# A helical minibinder against an NADPH-dependent FMN reductase

The starting design was a 90-residue minibinder that laid two helices against an NADPH-dependent FMN reductase from Campylobacterales.

Target sequence: MYTILVSTQNENMKLAKVLQGLLEKEGKENQLIDLVDLNLPLHNSALQEKDGIPKAVQNLYETMDKSHSFILVTAEYNFGVPAVLKNAIDWITVVNKDFRKVFTHKNVLLSTHSGGGGQDVLDTMRAQFTKLGSMVYTDEIHTTYQKAFELESSKKVLLSFSSI

Starting design: DDDDDDEEEEEDEELERDLQEFQASQFENALKSLERDRDRDRDRDRDSDRDRDSRRLRREDDREERQFREAYDRNQRAINEFIEELREKR

This is the structural model for those sequences.
Amino acid sequence: MYTILVSTQNENMKLAKVLQGLLEKEGKENQLIDLVDLNLPLHNSALQEKDGIPKAVQNLYETMDKSHSFILVTAEYNFGVPAVLKNAIDWITVVNKDFRKVFTHKNVLLSTHSGGGGQDVLDTMRAQFTKLGSMVYTDEIHTTYQKAFELESSKKVLLSFSSI
Amino acid sequence: DDDDDDEEEEEDEELERDLQEFQASQFENALKSLERDRDRDRDRDRDSDRDRDSRRLRREDDREERQFREAYDRNQRAINEFIEELREKR
Repeated sequence: MYTILVSTQNENMKLAKVLQGLLEKEGKENQLIDLVDLNLPLHNSALQEKDGIPKAVQNLYETMDKSHSFILVTAEYNFGVPAVLKNAIDWITVVNKDFRKVFTHKNVLLSTHSGGGGQDVLDTMRAQFTKLGSMVYTDEIHTTYQKAFELESSKKVLLSFSSI
Repeated sequence: DDDDDDEEEEEDEELERDLQEFQASQFENALKSLERDRDRDRDRDRDSDRDRDSRRLRREDDREERQFREAYDRNQRAINEFIEELREKR
């Protein structure tokens, strides 16, 4: 199963839905999760100690844990990941004593639609997921206003990723 | 059997809609970005007011817009071909 994580709405949700549809045409089971819509509280150790792990975090953890692959779809915010994605990762890593449990040996495809950049968010995600124990796919899907989405190249990357 | 055909047709229609929506949104955003750059260049030209510079900037804007439209048209053709392939497989 593939988990598609969308960290910014609008254009990246549109991109994520296209990738989801392409996966479905290949018969690949998947789940698309809008991390913005989860509305996770901002992680901190005091909140965790006081209130424990929110149900939404536990549900996200279970979905990701049962997936063999992730597809990340997000815009670049300030040369980095949106706070929503960072916060979700922070929560996920506290669910199990093994903070890498959900990420280890998972295949990861990185994708972005960003206004004029996007390479910094792709590089940041690659570094972080690699450190968490994931196998980040060498190819990426990178679109901007100046480098529009191209179906044939993006489909080739996605299908190559889904065949590993 | 009829349920399988209806579900696949709905998935294909959804994928077609999602492809067209994303493509159209990207084109609109690219044009808006190009228009903002063109407006800034025009304002700089007005401050400097050089006929030769204005003609050169307009030619660069026209080339950039043509390149965007050509890329958009290529991708739209690829999308149309893919959608037709989906319909033929049904």

The binder's first helix ran from target Lys25, past Val18 and Lys14, to Tyr145, with binder Phe22 settled midway against target Leu15, His113 and Phe149. Its second helix followed the target from Gln146 to Lys155. All structures were computer models, and effects on binding were predicted from them rather than measured.

## The central pocket and its rim

The first variant changed binder aspartate 12 to leucine, aspartate 18 to phenylalanine, phenylalanine 22 to tyrosine and asparagine 80 to alanine. Asp12 had formed a salt bridge with target Lys25, Asp18 had rested on target Lys17, and Phe22 had filled a pocket of target Lys14, Leu15, Val18, His113 and Phe149. Asn80 had no steady partner. Predicted binding fell sharply, and the binder could not be placed reliably, leaving no contacts to explain why.

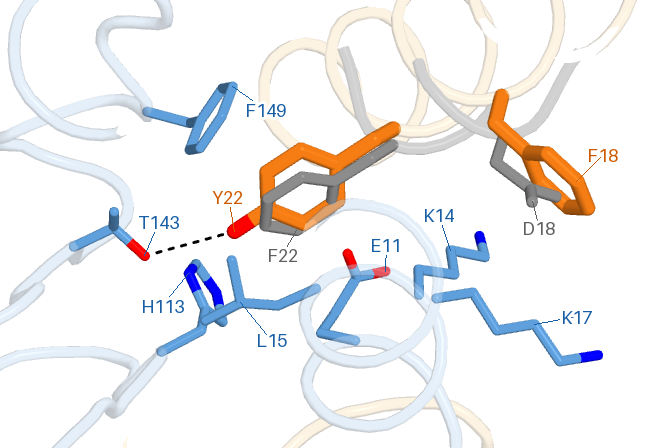
Phenylalanine 22 to tyrosine and aspartate 18 to phenylalanine, with old side chains gray, new ones orange, and target residues including Lys17, His113 and Phe149 blue. Dashes in these pictures mark polar contacts in a single prediction; the text goes by what most predictions agree on, which may be fewer bonds.

Again from the start, binder glutamate 21 went to aspartate, leucine 57 to arginine, and phenylalanines 68 and 82 to methionine. Glu21 had touched target Lys14, Phe68 target Gln146, and Phe82 target Leu22, Leu151 and Lys155; Leu57 had no lasting contact. The modelled interface improved, and this became the template, the design on which further edits were made. Asp21 formed a salt bridge with target Lys14, and binder Arg74 gained one with target Glu150. These charge pairs may have outweighed the lighter packing of the methionines.

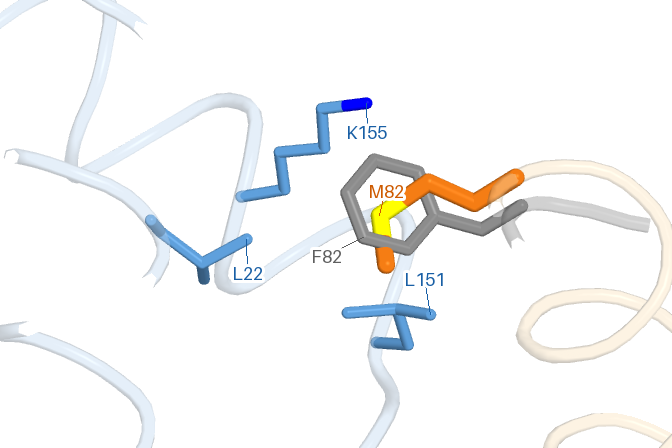
Phenylalanine 82 to methionine, beside target Leu22, Leu151 and Lys155.

Next came binder leucine 19 to methionine, phenylalanine 22 to glutamine, alanine 30 to methionine and arginine 74 to phenylalanine. Leu19 had covered target Val18, Phe149 and Leu151, Phe22 had occupied the pocket, Ala30 had met target Tyr145, and Arg74 had paired with target Glu150. The modelled interaction got much weaker. No dependable pose emerged, though losing both a pocket-filling ring and a salt bridge was plausibly costly.

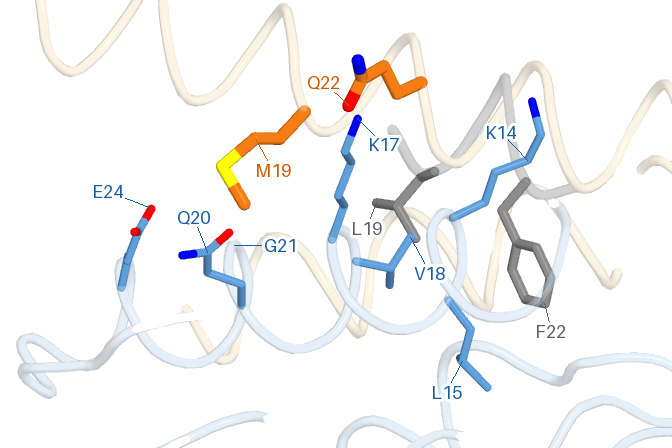
Phenylalanine 22 to glutamine and leucine 19 to methionine, overlaid on the template's pose near target Lys14, Leu15 and Val18.

Another variant took binder leucine 15 to glycine, phenylalanine 22 to methionine, glutamine 26 to histidine and serine 33 to tyrosine. Flanking Phe22 in its pocket, Leu15 had lain on target Gly21 and Leu22, and Gln26 on target His113, Ala148 and Phe149, hydrogen-bonding to the last one's backbone. Ser33 had touched target Tyr145. The modelled interface deteriorated severely, with no trustworthy placement. Glycine may have loosened the helix while the pocket lost its aromatic occupant.

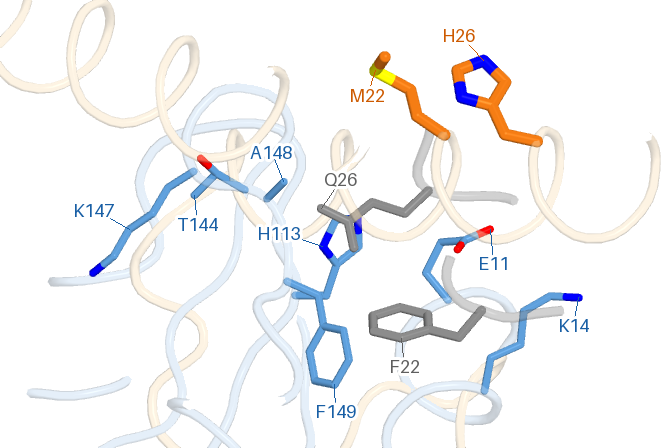
Phenylalanine 22 to methionine and glutamine 26 to histidine, overlaid on the template's pose near target His113, Ala148 and Phe149.

Binder glutamate 11 was then changed to glutamine, aspartate 21 to tyrosine, and both glutamine 26 and alanine 30 to glutamate. On the target, the old residues had respectively grazed Lys25, paired with Lys14, lain against His113, Ala148 and Phe149, and met Tyr145. Predicted binding was reduced. Glu26 hydrogen-bonded to target His113, but binder Phe22 lost touch with that histidine, and Tyr21 could not keep the salt bridge. Either loss could have contributed.

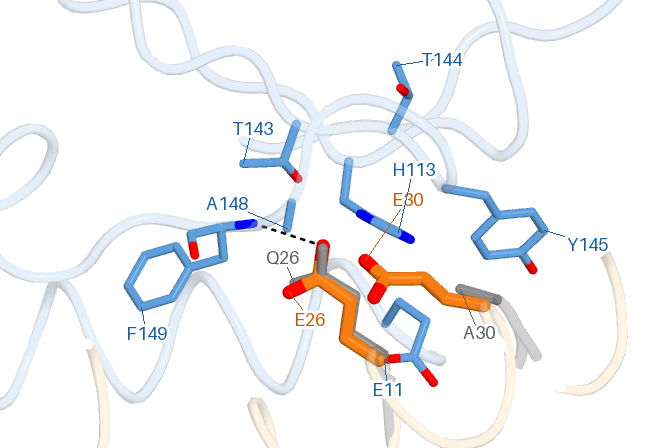
Glutamine 26 and alanine 30 to glutamate, with target His113, Tyr145 and Phe149.

The next variant combined binder phenylalanine 22 to tyrosine, glutamine 26 to alanine, serine 33 to methionine and glutamate 64 to isoleucine. Phe22 and Gln26 had shared target His113 and Phe149, Ser33 had touched target Tyr145, and Glu64 had brushed target Gln146. The modelled interaction got stronger, and all four edits joined the template.

Tyr22 kept the pocket contacts and added a hydrogen bond to target His113. Met33 lay on target Gly115 and Tyr145, Ile64 packed against target Gln146, and binder Asp37 gained a hydrogen bond to target Tyr145. Tyrosine 22 had also appeared in the first variant, so any benefit probably depended on its company; the small Ala26, one turn away, may have given it room.

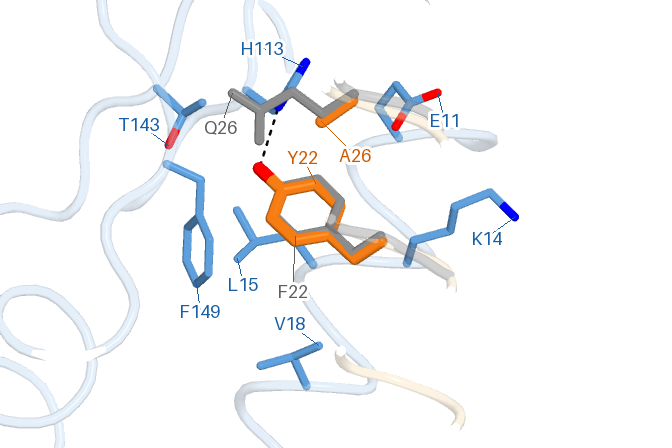
Phenylalanine 22 to tyrosine and glutamine 26 to alanine, among target Leu15, Val18, His113 and Phe149.

## Along the target's Tyr145 loop

On this template, binder leucine 19 went to phenylalanine, alanine 26 to glutamine, alanine 30 to glycine and leucine 34 to serine. Leu19 had contacted target Val18 and Leu151, and Ala26 had skimmed target Glu11 and His113. Ala30 and, faintly, Leu34 had touched target Tyr145. A large drop in predicted binding followed. Gln26 recovered its backbone hydrogen bond and Phe19 reached target Phe149, but binder positions 30, 34, 37 and 68 all lost interactions with target Tyr145, which probably mattered more.

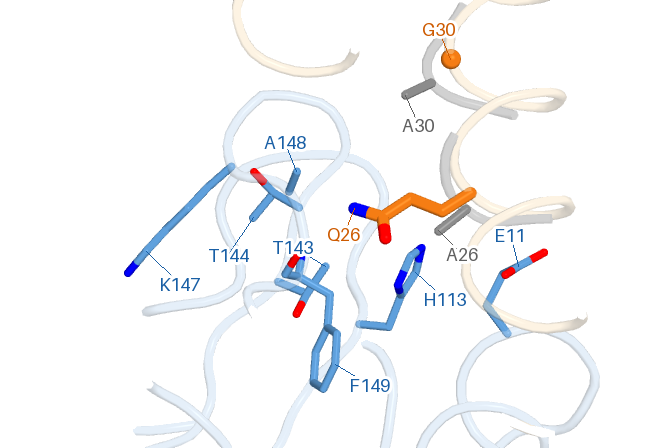
Alanine 26 to glutamine and alanine 30 to glycine, near target His113, Ala148 and Phe149.

The following edits were binder glutamate 11 to aspartate, leucine 34 and isoleucine 64 to arginine, and isoleucine 79 to valine. On the target, these had respectively paired with Lys25, grazed Tyr145, rested on Gln146 and brushed Leu151. The modelled interface deteriorated. Arg64 and Val79 packed against the same partners, but Asp11 and Arg34 held no steady contact. The shorter acid was presumably unable to reach the lysine.

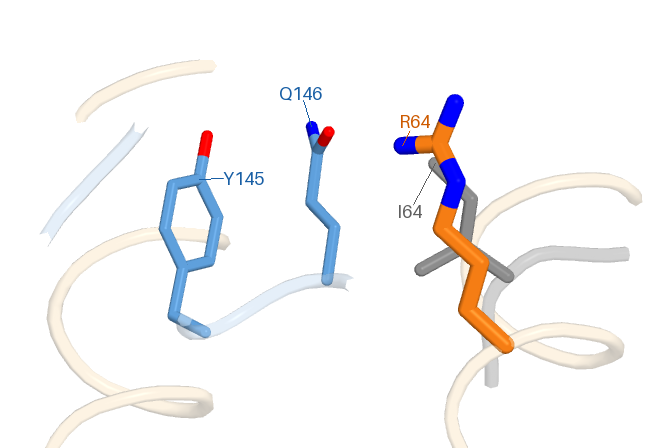
Isoleucine 64 to arginine, beside target Tyr145 and Gln146.

Then came binder aspartate 21 to tyrosine, alanine 26 to glutamate, methionine 33 to phenylalanine and asparagine 75 to arginine. Asp21 had paired with target Lys14, Ala26 had skimmed target Glu11 and His113, and Met33 had covered target Gly115 and Tyr145. Asn75 had hydrogen-bonded to the backbone of target Phe149 and Leu151. Predicted binding was greatly reduced, and the pose became uncertain. Backbone hydrogen bonds demand close geometry, which a long arginine may have been unable to supply.

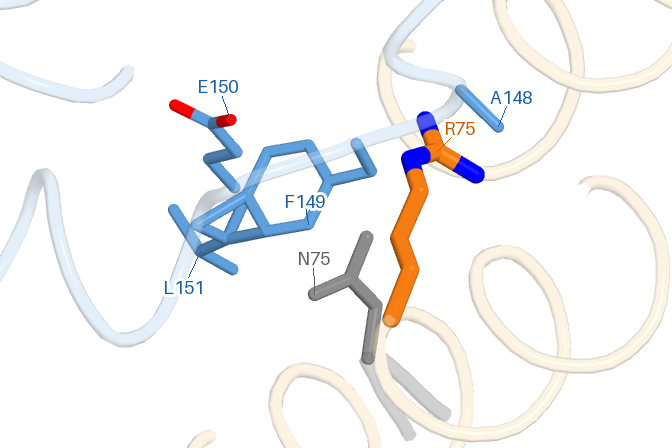
Asparagine 75 to arginine, alongside target Phe149, Glu150 and Leu151.

A further variant changed binder glutamate 7 to alanine, glutamate 11 to arginine, aspartate 39 to glutamate and methionine 68 to arginine. Only Glu11, paired with target Lys25, and Met68, on target Tyr145, had held steady contacts. Predicted binding was essentially unchanged, and the template was kept. Arg11 merely grazed target Glu24, while Arg68 hydrogen-bonded to the backbone of target Thr144 and Tyr145. Perhaps those bonds offset the lost salt bridge, or perhaps that bridge was worth little.

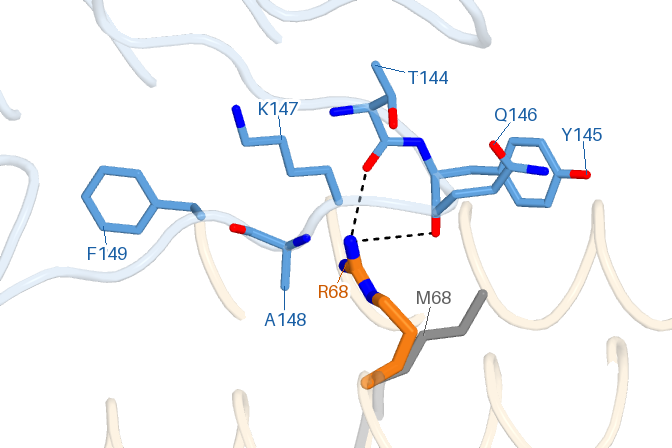
Methionine 68 to arginine, against target Thr144, Tyr145 and Ala148.

## The flanking lysines and the Leu151 patch

Binder glutamate 11 next went to tryptophan, alanine 30 to threonine, leucine 34 to phenylalanine and alanine 78 to serine. Glu11 had paired with target Lys25, Ala30 and Leu34 had bordered target Tyr145, and Ala78 had sat on target Leu151 and Glu152. The modelled interaction became far weaker. All four new residues made contact, Ser78 even hydrogen-bonding to target Glu152, yet binder Asp37 and Met68 lost their hold on target Tyr145. Extra bulk may have disturbed the fit around that ring.

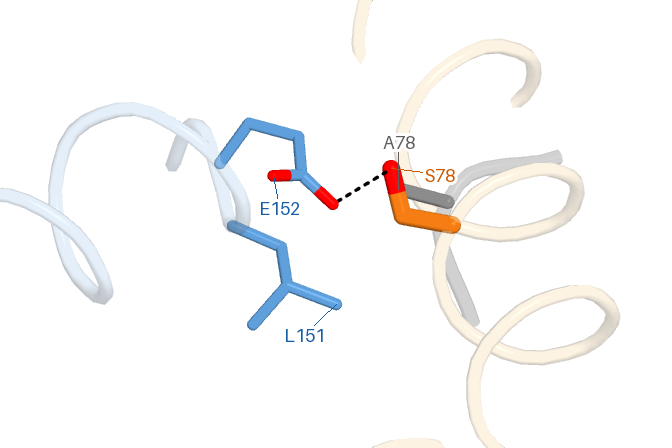
Alanine 78 to serine, beside target Leu151 and Glu152.

Another set took binder aspartate 12 to asparagine, aspartate 21 to glutamate, leucine 34 to isoleucine and leucine 86 to phenylalanine. The aspartates had formed salt bridges with target Lys25 and Lys14 respectively, Leu34 had brushed target Tyr145, and Leu86 had leaned on target Lys25. The modelled interface held about level, so the edits were not carried forward. Both bridges went, but Asn12 hydrogen-bonded to target Lys25, Glu21 and Phe86 stayed against their lysines, and Ile34 settled on target Tyr145. Added packing may have compensated.

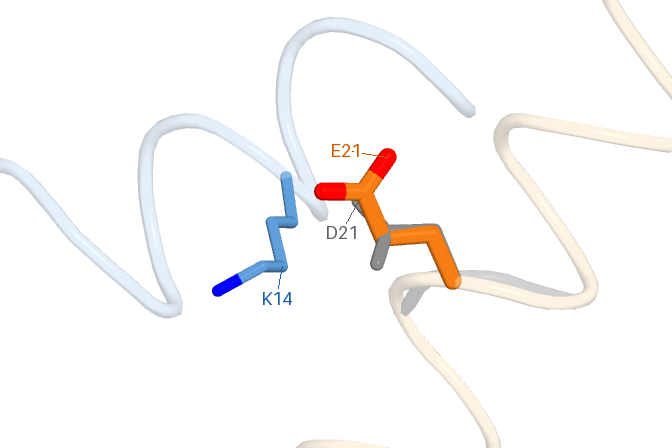
Aspartate 21 to glutamate, next to target Lys14.

The next edits were binder aspartate 2 to serine, aspartate 18 to phenylalanine, arginine 58 to leucine and methionine 68 to arginine. Asp18 had lightly touched target Lys17 and Val18, and Met68 had met target Tyr145; the others had no steady partners. Predicted binding dropped steeply. Phe18 packed against both its target neighbours, while Arg68 lay on target Gln146 without the backbone bonds seen earlier. The contacts did not explain so large a loss.

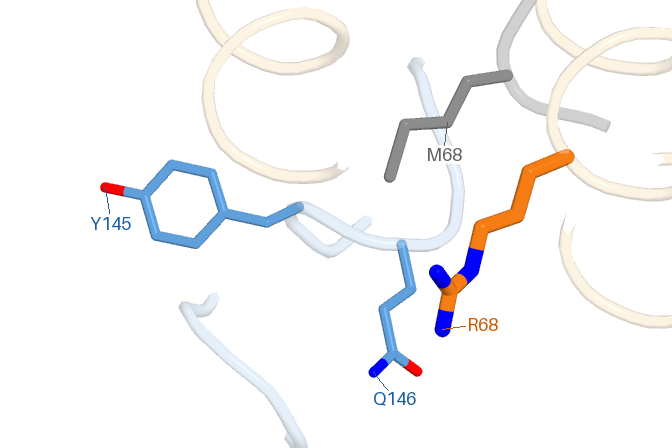
Methionine 68 to arginine, near target Tyr145 and Gln146.

Binder aspartate 12 was then changed to tryptophan, aspartate 21 to valine, asparagine 75 to phenylalanine and alanine 78 to arginine. The acids had paired with target Lys25 and Lys14, Asn75 had bonded to the target backbone, and Ala78 had fitted against target Leu151 and Glu152. The modelled interface deteriorated badly, and no reliable arrangement was found. The new side chains could reproduce neither the salt bridges nor the asparagine's bonds, a likely combined cost.

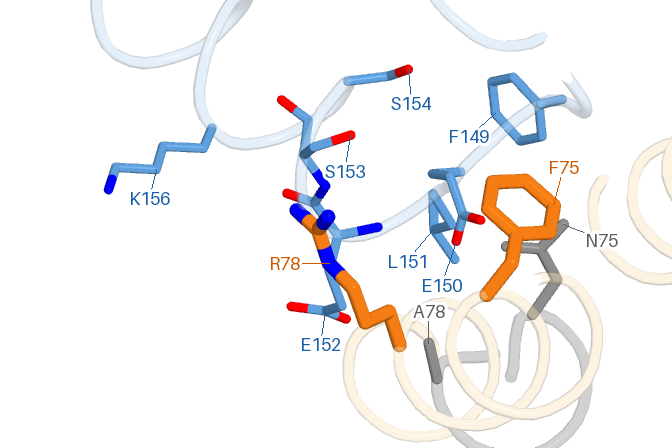
Asparagine 75 to phenylalanine and alanine 78 to arginine, overlaid on the template's pose near target Phe149, Leu151 and Glu152.

## The first helix's nonpolar face

Along the binder's first helix, glutamate 11 went to methionine, leucine 15 to lysine, tyrosine 22 to glutamate and alanine 30 to leucine. On the target, they had respectively engaged Lys25, the Gly21 and Leu22 surface, the central pocket and Tyr145. The modelled interaction weakened greatly, leaving the binder without a credible pose. Placing charges against largely nonpolar surfaces was probably unfavourable, since they would have to shed water.

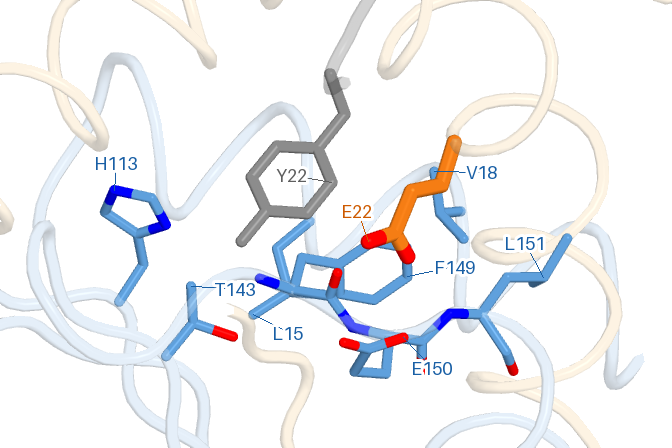
Tyrosine 22 to glutamate, overlaid on the template's pose near target Leu15, Val18, His113 and Phe149.

## The whole interface

The best design overall was the sixth variant, differing from the start by binder Asp21, Tyr22, Ala26, Met33, Arg57, Ile64, Met68 and Met82. Its interface was modelled with confidence, and its predicted binding was improved over the start.

Final design: DDDDDDEEEEEDEELERDLQDYQASAFENALKMLERDRDRDRDRDRDSDRDRDSRRRRREDDRIERQMREAYDRNQRAINEMIEELREKR

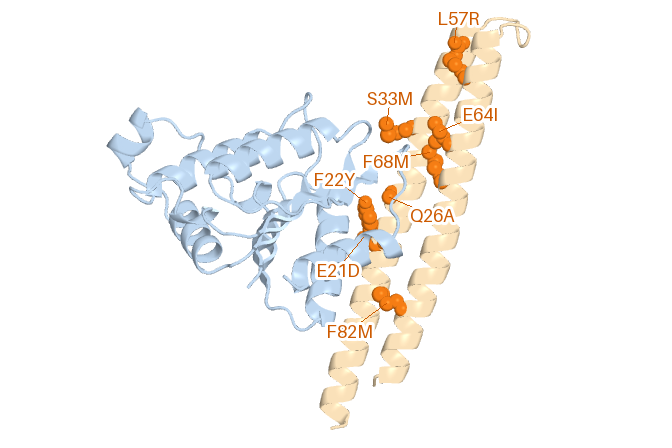
The final complex, with the target pale blue, the binder pale orange and side chains that differ from the start as orange spheres.

Because edits always came in groups, the preferences of single positions remained inferences. The predictions favoured an aromatic ring at binder position 22, best seen as tyrosine bonded to target His113 with a small Ala26 nearby, and leucines at 15 and 19 on the adjoining nonpolar surface. Around target Tyr145 they favoured binder Ala30, a flexible nonpolar Met33 and a hydrogen-bonding Asp37. On the second helix, they favoured Asn75 against the target backbone, a compact Ala78 and Arg74 opposite target Glu150.

Binder acids at 11, 12 and 21 suited the target's lysines, though each was replaced in some variant without a net predicted cost. The predictions ran against designs that removed the ring at 22, replaced Asn75, put glycine in the contact helix, charged its nonpolar face or loosened the fit around target Tyr145.